Target, the arginine repressor from Phycisphaerae: MTRVRRHAMLRQMLNRTPASTQESLVAGLEAQGISVTQATVSRDLAAIGAVRGPEGYRLPEPGMLGAAAPSDDFTRLHAVLREHVLDILPAASLVVIHTAPGHANFLASEIDSVRPRGMVGCLAGDDTIFIATASNKAAGTLSRALNKVIGGKA

Starting design, a 63-residue minibinder: SRTLVFRLVRNLGRPPTPAERREFRETAEAFLAALREAFADEADVEVTSDFPRRRLEVRITRR

The predicted pose of the binder on its target:
Amino acid sequence: MTRVRRHAMLRQMLNRTPASTQESLVAGLEAQGISVTQATVSRDLAAIGAVRGPEGYRLPEPGMLGAAAPSDDFTRLHAVLREHVLDILPAASLVVIHTAPGHANFLASEIDSVRPRGMVGCLAGDDTIFIATASNKAAGTLSRALNKVIGGKA
Amino acid sequence: SRTLVFRLVRNLGRPPTPAERREFRETAEAFLAALREAFADEADVEVTSDFPRRRLEVRITRR
Repeated sequence: MTRVRRHAMLRQMLNRTPASTQESLVAGLEAQGISVTQATVSRDLAAIGAVRGPEGYRLPEPGMLGAAAPSDDFTRLHAVLREHVLDILPAASLVVIHTAPGHANFLASEIDSVRPRGMVGCLAGDDTIFIATASNKAAGTLSRALNKVIGGKA
Repeated sequence: SRTLVFRLVRNLGRPPTPAERREFRETAEAFLAALREAFADEADVEVTSDFPRRRLEVRITRR
């Protein structure tokens, strides 16, 4: 109950006015009778697909694929990508990620838990991950963003 | 002619809601379309969904 109500309120607040900090969103929720921590709001913002801009968190417009979330929200994912990814390539509307044998499921589980903006779904084999996106452009954008995380390899 | 098998990462461990079923079906359709586009000239792509077991499985077989 509370989580669903909390997510709905956060979407409403971001649609009406982008917040500049997680603290202002916590305060806004408290004004509506919802008591939460910044850590909870941080997880909620990731779950609803909000992205951090220069003036605060925003919900991206439909069809707009953003860069990876701020590093403090995605620090674990960035570390896991650097450790396990061999390369990242777009293919049509897919992002294809190669890993060492046996690492794909673990890495894909981390990607799925973060839900990078633009991801529709994630498949894993033994050493290959497919991320589905909405379009070829979206796949290219996400591929480039992930490649920046691992050091800019093409 | 090797067959590679891929599985959807998310497994709920419970029956999906109607909204989750729609998302699952849309995801399966997106993967089928994208994989066929990406590999149509090189491989046969089969996508199997098993809603009672909440699985999506993709088999890619090189021609």

The site is a largely nonpolar patch of target strands, including L94, C122, L123 and F130, with the charged D112 and D127 at its edges. The binder's first strand pairs with the target backbone at C122 and A124, while its helix and third strand cover the patch. All structures and binding verdicts here come from computation, not experiment.

## Variant 1

What does L8R do in the binder's first strand? The score is essentially unchanged, so the starting design remains the running best. Arginine keeps leucine's packing against target C122 and L123 and adds a salt bridge to D112. However, the binder's V9 loses its backbone hydrogen bond to C122 and its contacts with A108 and S109, which may cancel the gain.

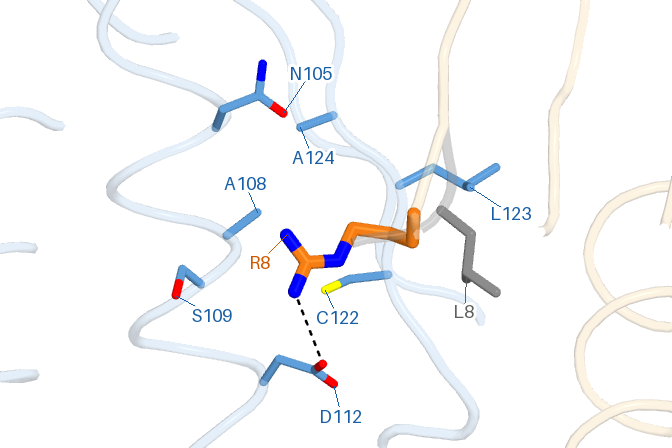
L8R near target D112, C122 and L123, with the old side chain gray, the new one orange and target residues blue. Here and below, any dashes link polar atoms that lie close in one sampled model; the text goes by what most predictions agree on, which may be fewer bonds.

## Variant 2

How does R7I fare with the helix mutations F31V, L35E and E37M? The variant is less likely to bind, by the model, which cannot place it reliably. Before mutation, F31 and L35 both cover target L94 and F130. Shrinking one and charging the other plausibly spoils that nonpolar packing.

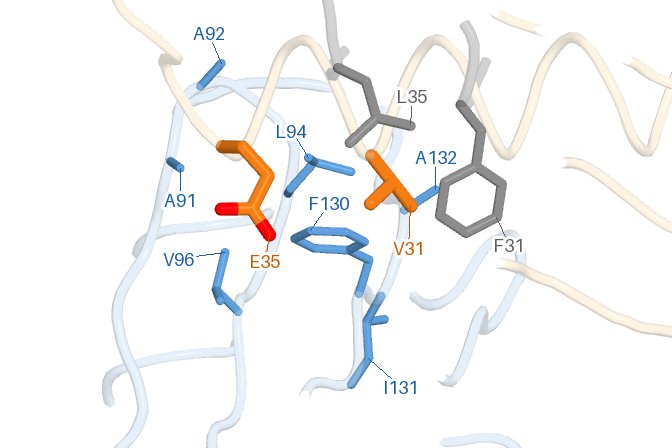
F31V and L35E laid onto the earlier pose, near target L94, F130 and A132.

## Variant 3

What about L4R, early in the first strand? It is superior by the score and becomes the running best. Leucine has no lasting contact here, whereas the long, positive arginine forms a salt bridge with target D127 and a hydrogen bond with T128. These apparently outweigh the loosening of the binder's L8 from target L123.

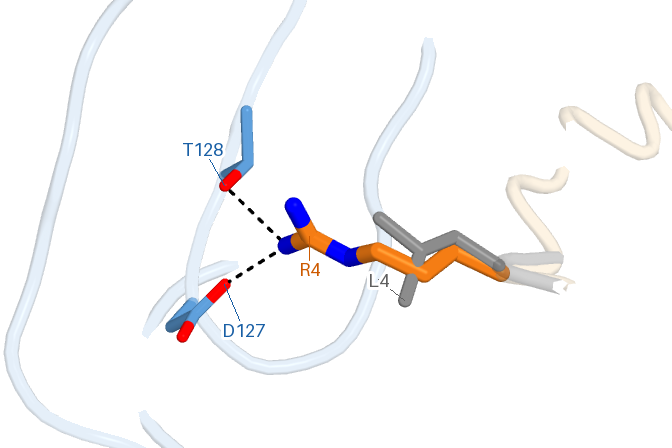
L4R beside target D127 and T128.

## Variant 4

What follows from L8I, A30K, F31L and L35I? The modelled interface deteriorates. In the helix, L31 gives up phenylalanine's contacts with target L94, F130 and I131, although I35 adds L123 and K30 settles against V120. Position 8 still only grazes the target, and the binder's L56 loses L123. No single mutation can be blamed.

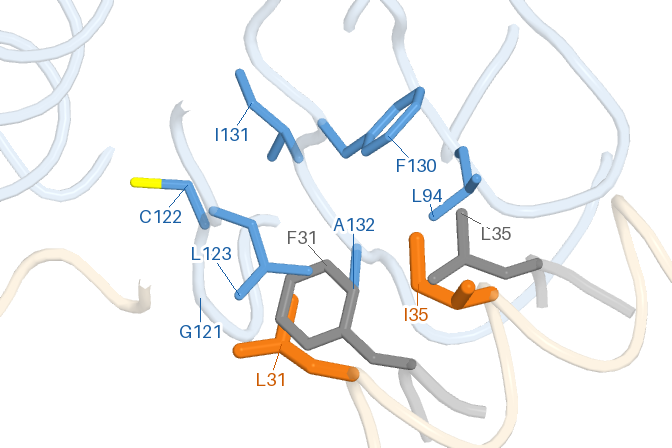
F31L and L35I among target L94, L123, F130 and A132.

## Variant 5

How does L8R do alongside N11P, E37D and I60L? This variant is expected to be a stronger binder, and all four mutations join the running best. R8 again bridges to target D112 at the expense of the binder's V9 contacts. P11 stays off the target, while D37 and L60 keep their predecessors' contacts with A92 and F130. Since L8R alone was neutral earlier, the credit belongs to the combination.

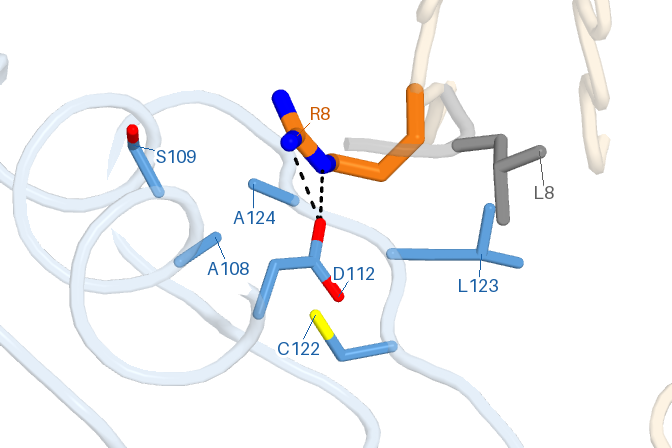
L8R near target D112, C122 and L123.

## Variant 6

What happens with R8K, T27Q, L35F and L60G? The result is far inferior by the score, with no dependable bound structure. Lysine keeps the charge that suits target D112, but glycine removes a third-strand side chain resting on F130, and phenylalanine at 35 may crowd that same residue. Either could disrupt packing.

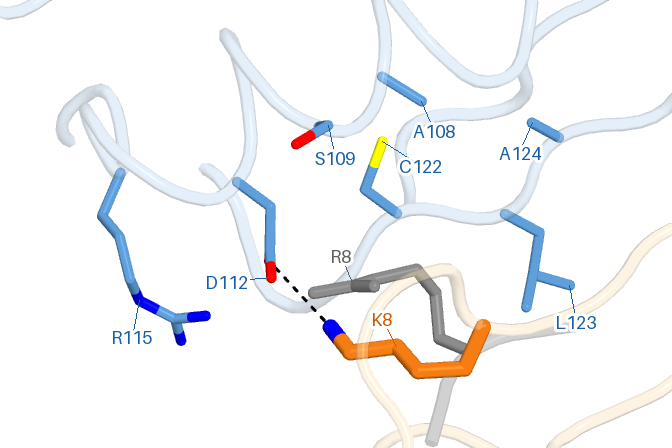
R8K near target D112, R115 and L123.

## Variant 7

And V5I, F6H, R10F and A30L? A weaker binder is predicted, and it sits differently on the target. H6 keeps phenylalanine's contacts and hydrogen-bonds to the backbone of target T128, L30 meets V120, and I5 remains peripheral. In the loop, F10 trades the salt bridge with D112 for packing on target L65, a possible source of the decline.

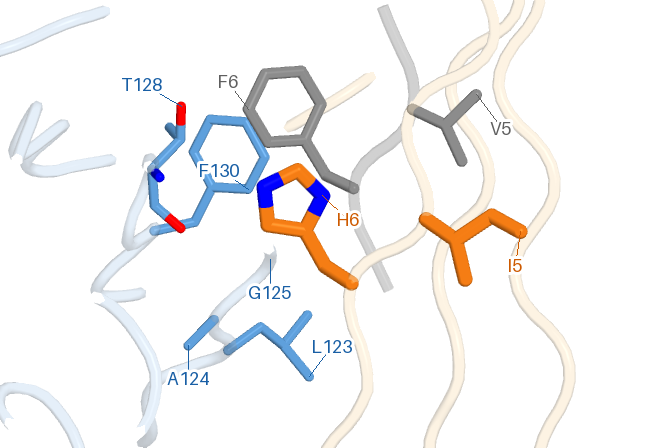
F6H and V5I beside target A124, G125, T128 and F130.

## Variant 8

Does T27I in the helix change anything? The variant scores about level with the running best and is not kept. Both side chains rest on target V120, so exchanging a hydroxyl for more hydrocarbon seems to matter little here.

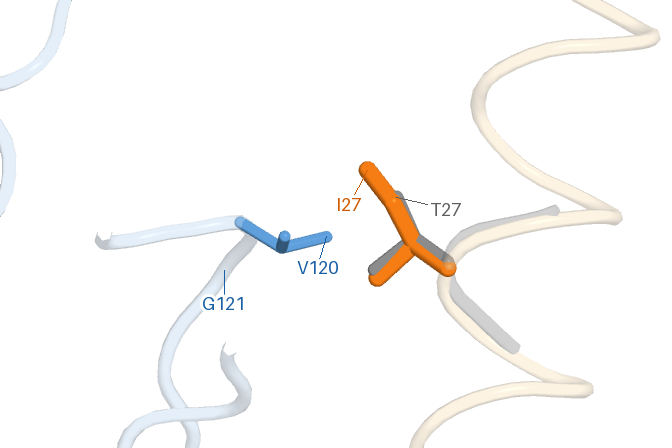
T27I near target V120 and G121, with the old binder laid onto the new pose.

## Variant 9

What comes of E23I, A34G, L56D and L60V? By the model, binding is much less likely, and no reliable placement emerges. E23 only brushes the target, but A34, L56 and L60 cover target L94, L123 and F130, respectively. The mutations shrink or charge these side chains, and may also destabilize the binder's fold.

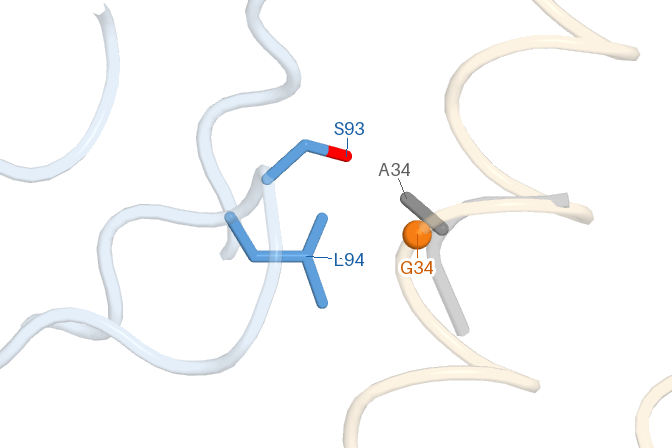
A34G laid onto the earlier pose, near target S93 and L94.

## Variant 10

What is the effect of F39L, further along the helix? The modelled interface deteriorates sharply. Phenylalanine packs against target F130, but the smaller leucine finds no stable partner. The binder's F31 and D37 also lose target L94 and A92, suggesting that the ring helps seat the whole helix.

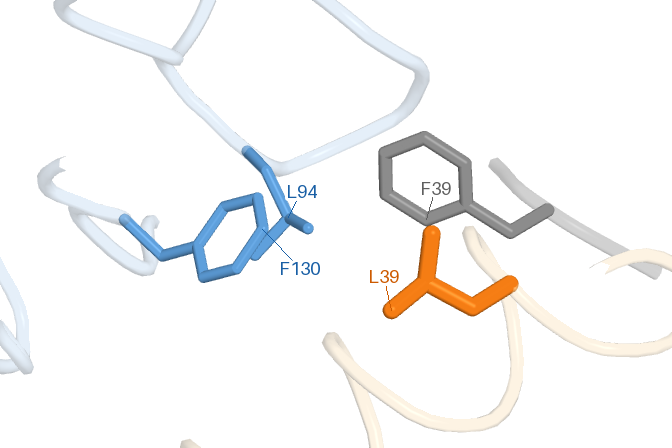
F39L near target L94 and F130.

## Variant 11

How does R4K compare? It is inferior by the score. Despite its positive charge, lysine keeps neither the salt bridge to target D127 nor the hydrogen bond to T128. Arginine's longer reach and broad guanidinium group probably let it engage both.

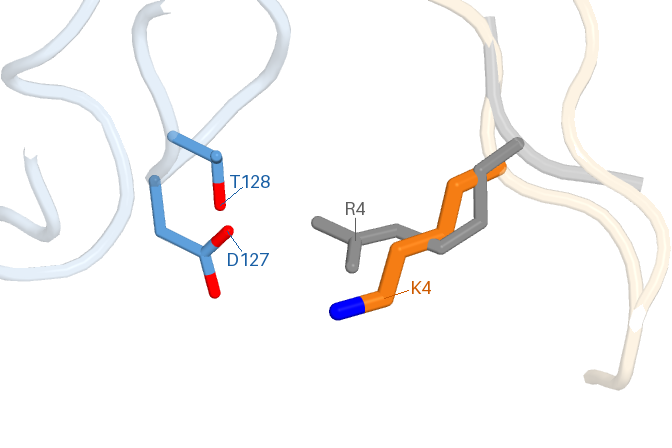
R4K beside target D127 and T128.

## Variant 12

What does V58I do in the third strand? The variant is expected to bind more weakly. Valine and isoleucine both touch target L123, so the contacts do not explain the difference.

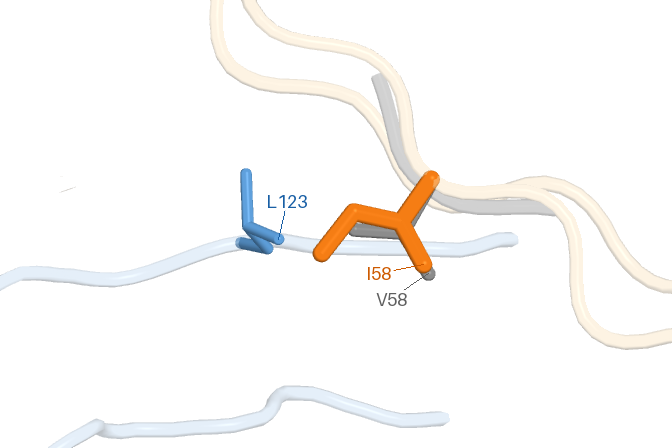
V58I beside target L123, with the old binder laid onto the new pose.

## Variant 13

How do F6I, E23D, A34Y and F39G fare together? They are far inferior by the score, and the binding mode is unresolved. Two rings that contact target F130 disappear, while a bulky tyrosine replaces the alanine against L94. Removing F39 is a plausible contributor, given the result for F39L.

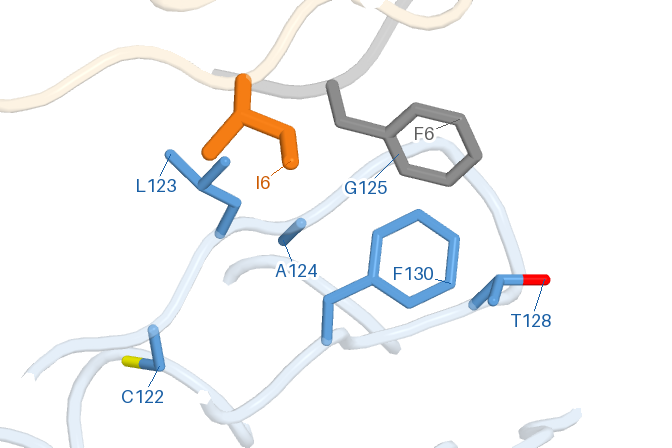
F6I laid onto the earlier pose, near target A124, G125, T128 and F130.

## Variant 14

What about F31I on its own? The modelled interface improves greatly, making this the running best. Isoleucine keeps target G121, C122, L123 and A132 while releasing L94 and F130. The binder's L35 now reaches L123, A38 meets L94, and R8 hydrogen-bonds to the C122 backbone. Binder A34 and D37 lose L94 and A92, and R10 is no longer close to the like-charged target R115.

The compact, branched side chain may let the helix settle more favorably. Size alone is unlikely to be the explanation, since L31 touches the same target residues in an inferior combination.

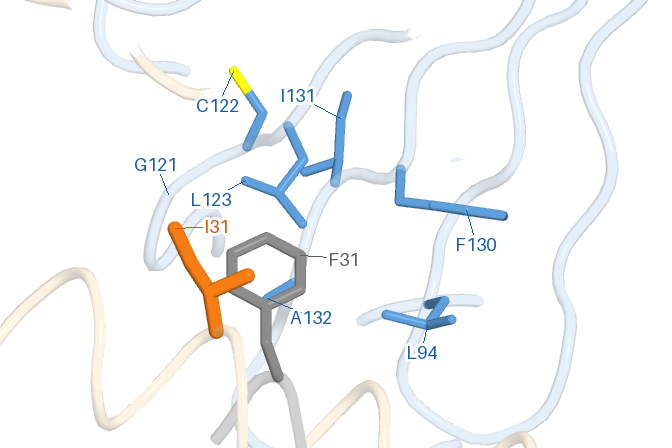
F31I among target L94, G121, C122, L123, F130 and A132.

## Variant 15

What follows from F6I, R7Y, I31Q and A34N? Binding becomes far less likely, by the model, and the binder's position is uncertain. Polar amides replace side chains lying against target L123 and A132, which probably suits that nonpolar surface poorly. The strand also loses the F6 ring.

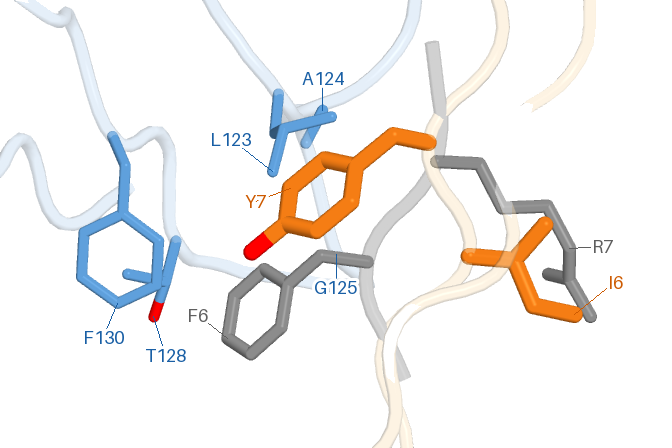
F6I and R7Y laid onto the earlier pose, near target L123, A124 and F130.

## Variant 16

How does L56W affect the third strand's contact? A much weaker binder is expected. Tryptophan still touches target L123, but the binder's R8 loses its hydrogen bond to C122, I31 loses C122, and L35 loses L123. The large ring may push the binder out of its close fit, despite added contacts with target D112, V120 and L94.

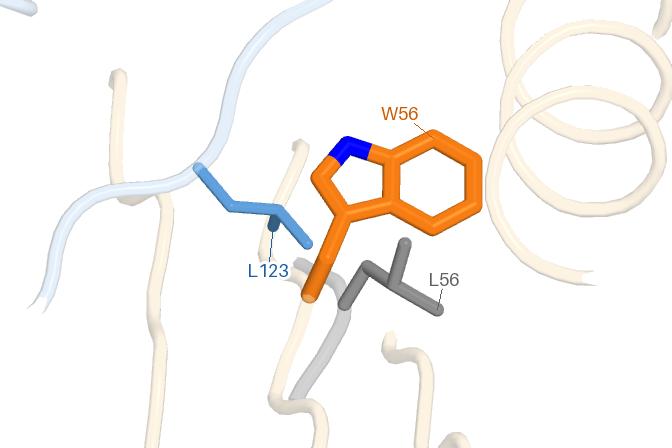
L56W beside target L123, with the old binder laid onto the new pose.

## Variant 17

What happens with R7K, R8I, I31V and F39M? The modelled interface deteriorates greatly. K7 loses the backbone pairing with target A124, and I8 packs against L123 and A124 instead of bonding to D112 and C122. V31 no longer reaches G121 or C122, M39 misses F130, and the binder's L35 and V58 leave L123. The losses are too widespread to assign to one mutation.

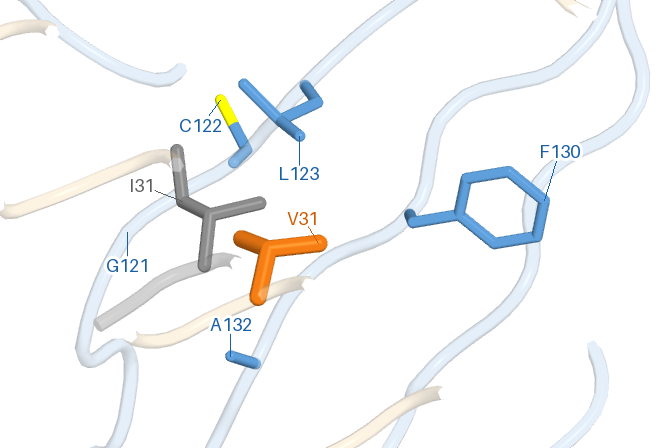
I31V among target G121, C122, L123 and A132.

## Variant 18

And R7H, R8H, R10V and A30M? This variant is far inferior by the score. H7 preserves the backbone bond to target A124, but H8 and V10 give up both salt bridges to D112, and H8 loses the C122 hydrogen bond. M30's packing against target V4, R5 and V120 apparently cannot compensate.

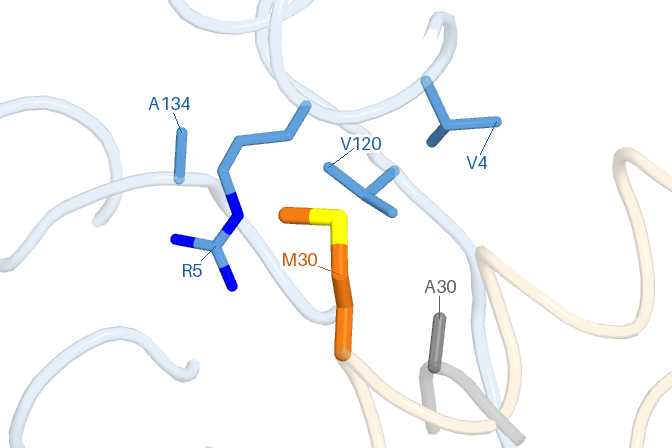
A30M near target V4, R5 and V120.

## What the target wants

Variant 14 is the best overall, far superior to the start by the score and with a confidently predicted interface. It carries L4R, L8R, N11P, F31I, E37D and I60L.

Final design: SRTRVFRRVRPLGRPPTPAERREFRETAEAILAALRDAFADEADVEVTSDFPRRRLEVRLTRR

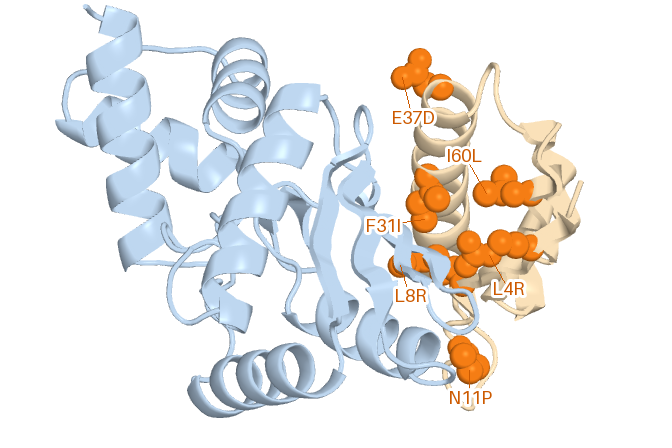
The final complex, with the target pale blue, the binder pale orange and side chains that differ from the start as orange spheres.

The predictions favor a nonpolar center flanked by arginines. The binder's R4 engages target D127 and T128, where lysine falls short. R8 and R10 pair with D112, although their separate value is less certain. Between these charged ends, the backbone of position 7 pairs with A124, and F6 lies across the stretch from L123 to F130.

In the helix, the clearest preferences are isoleucine at 31, against target G121 to L123 and A132, and phenylalanine at 39, against F130. Binder A34, L35 and A38 complete this face, while L56, V58 and L60 cover target L123 and F130 from the third strand.

The predictions argue against shrinking F39 or enlarging positions 56 and 58. On evidence from combined mutations only, they also discourage glycine, polar or charged residues in the nonpolar center, and giving up the salt bridges to D112.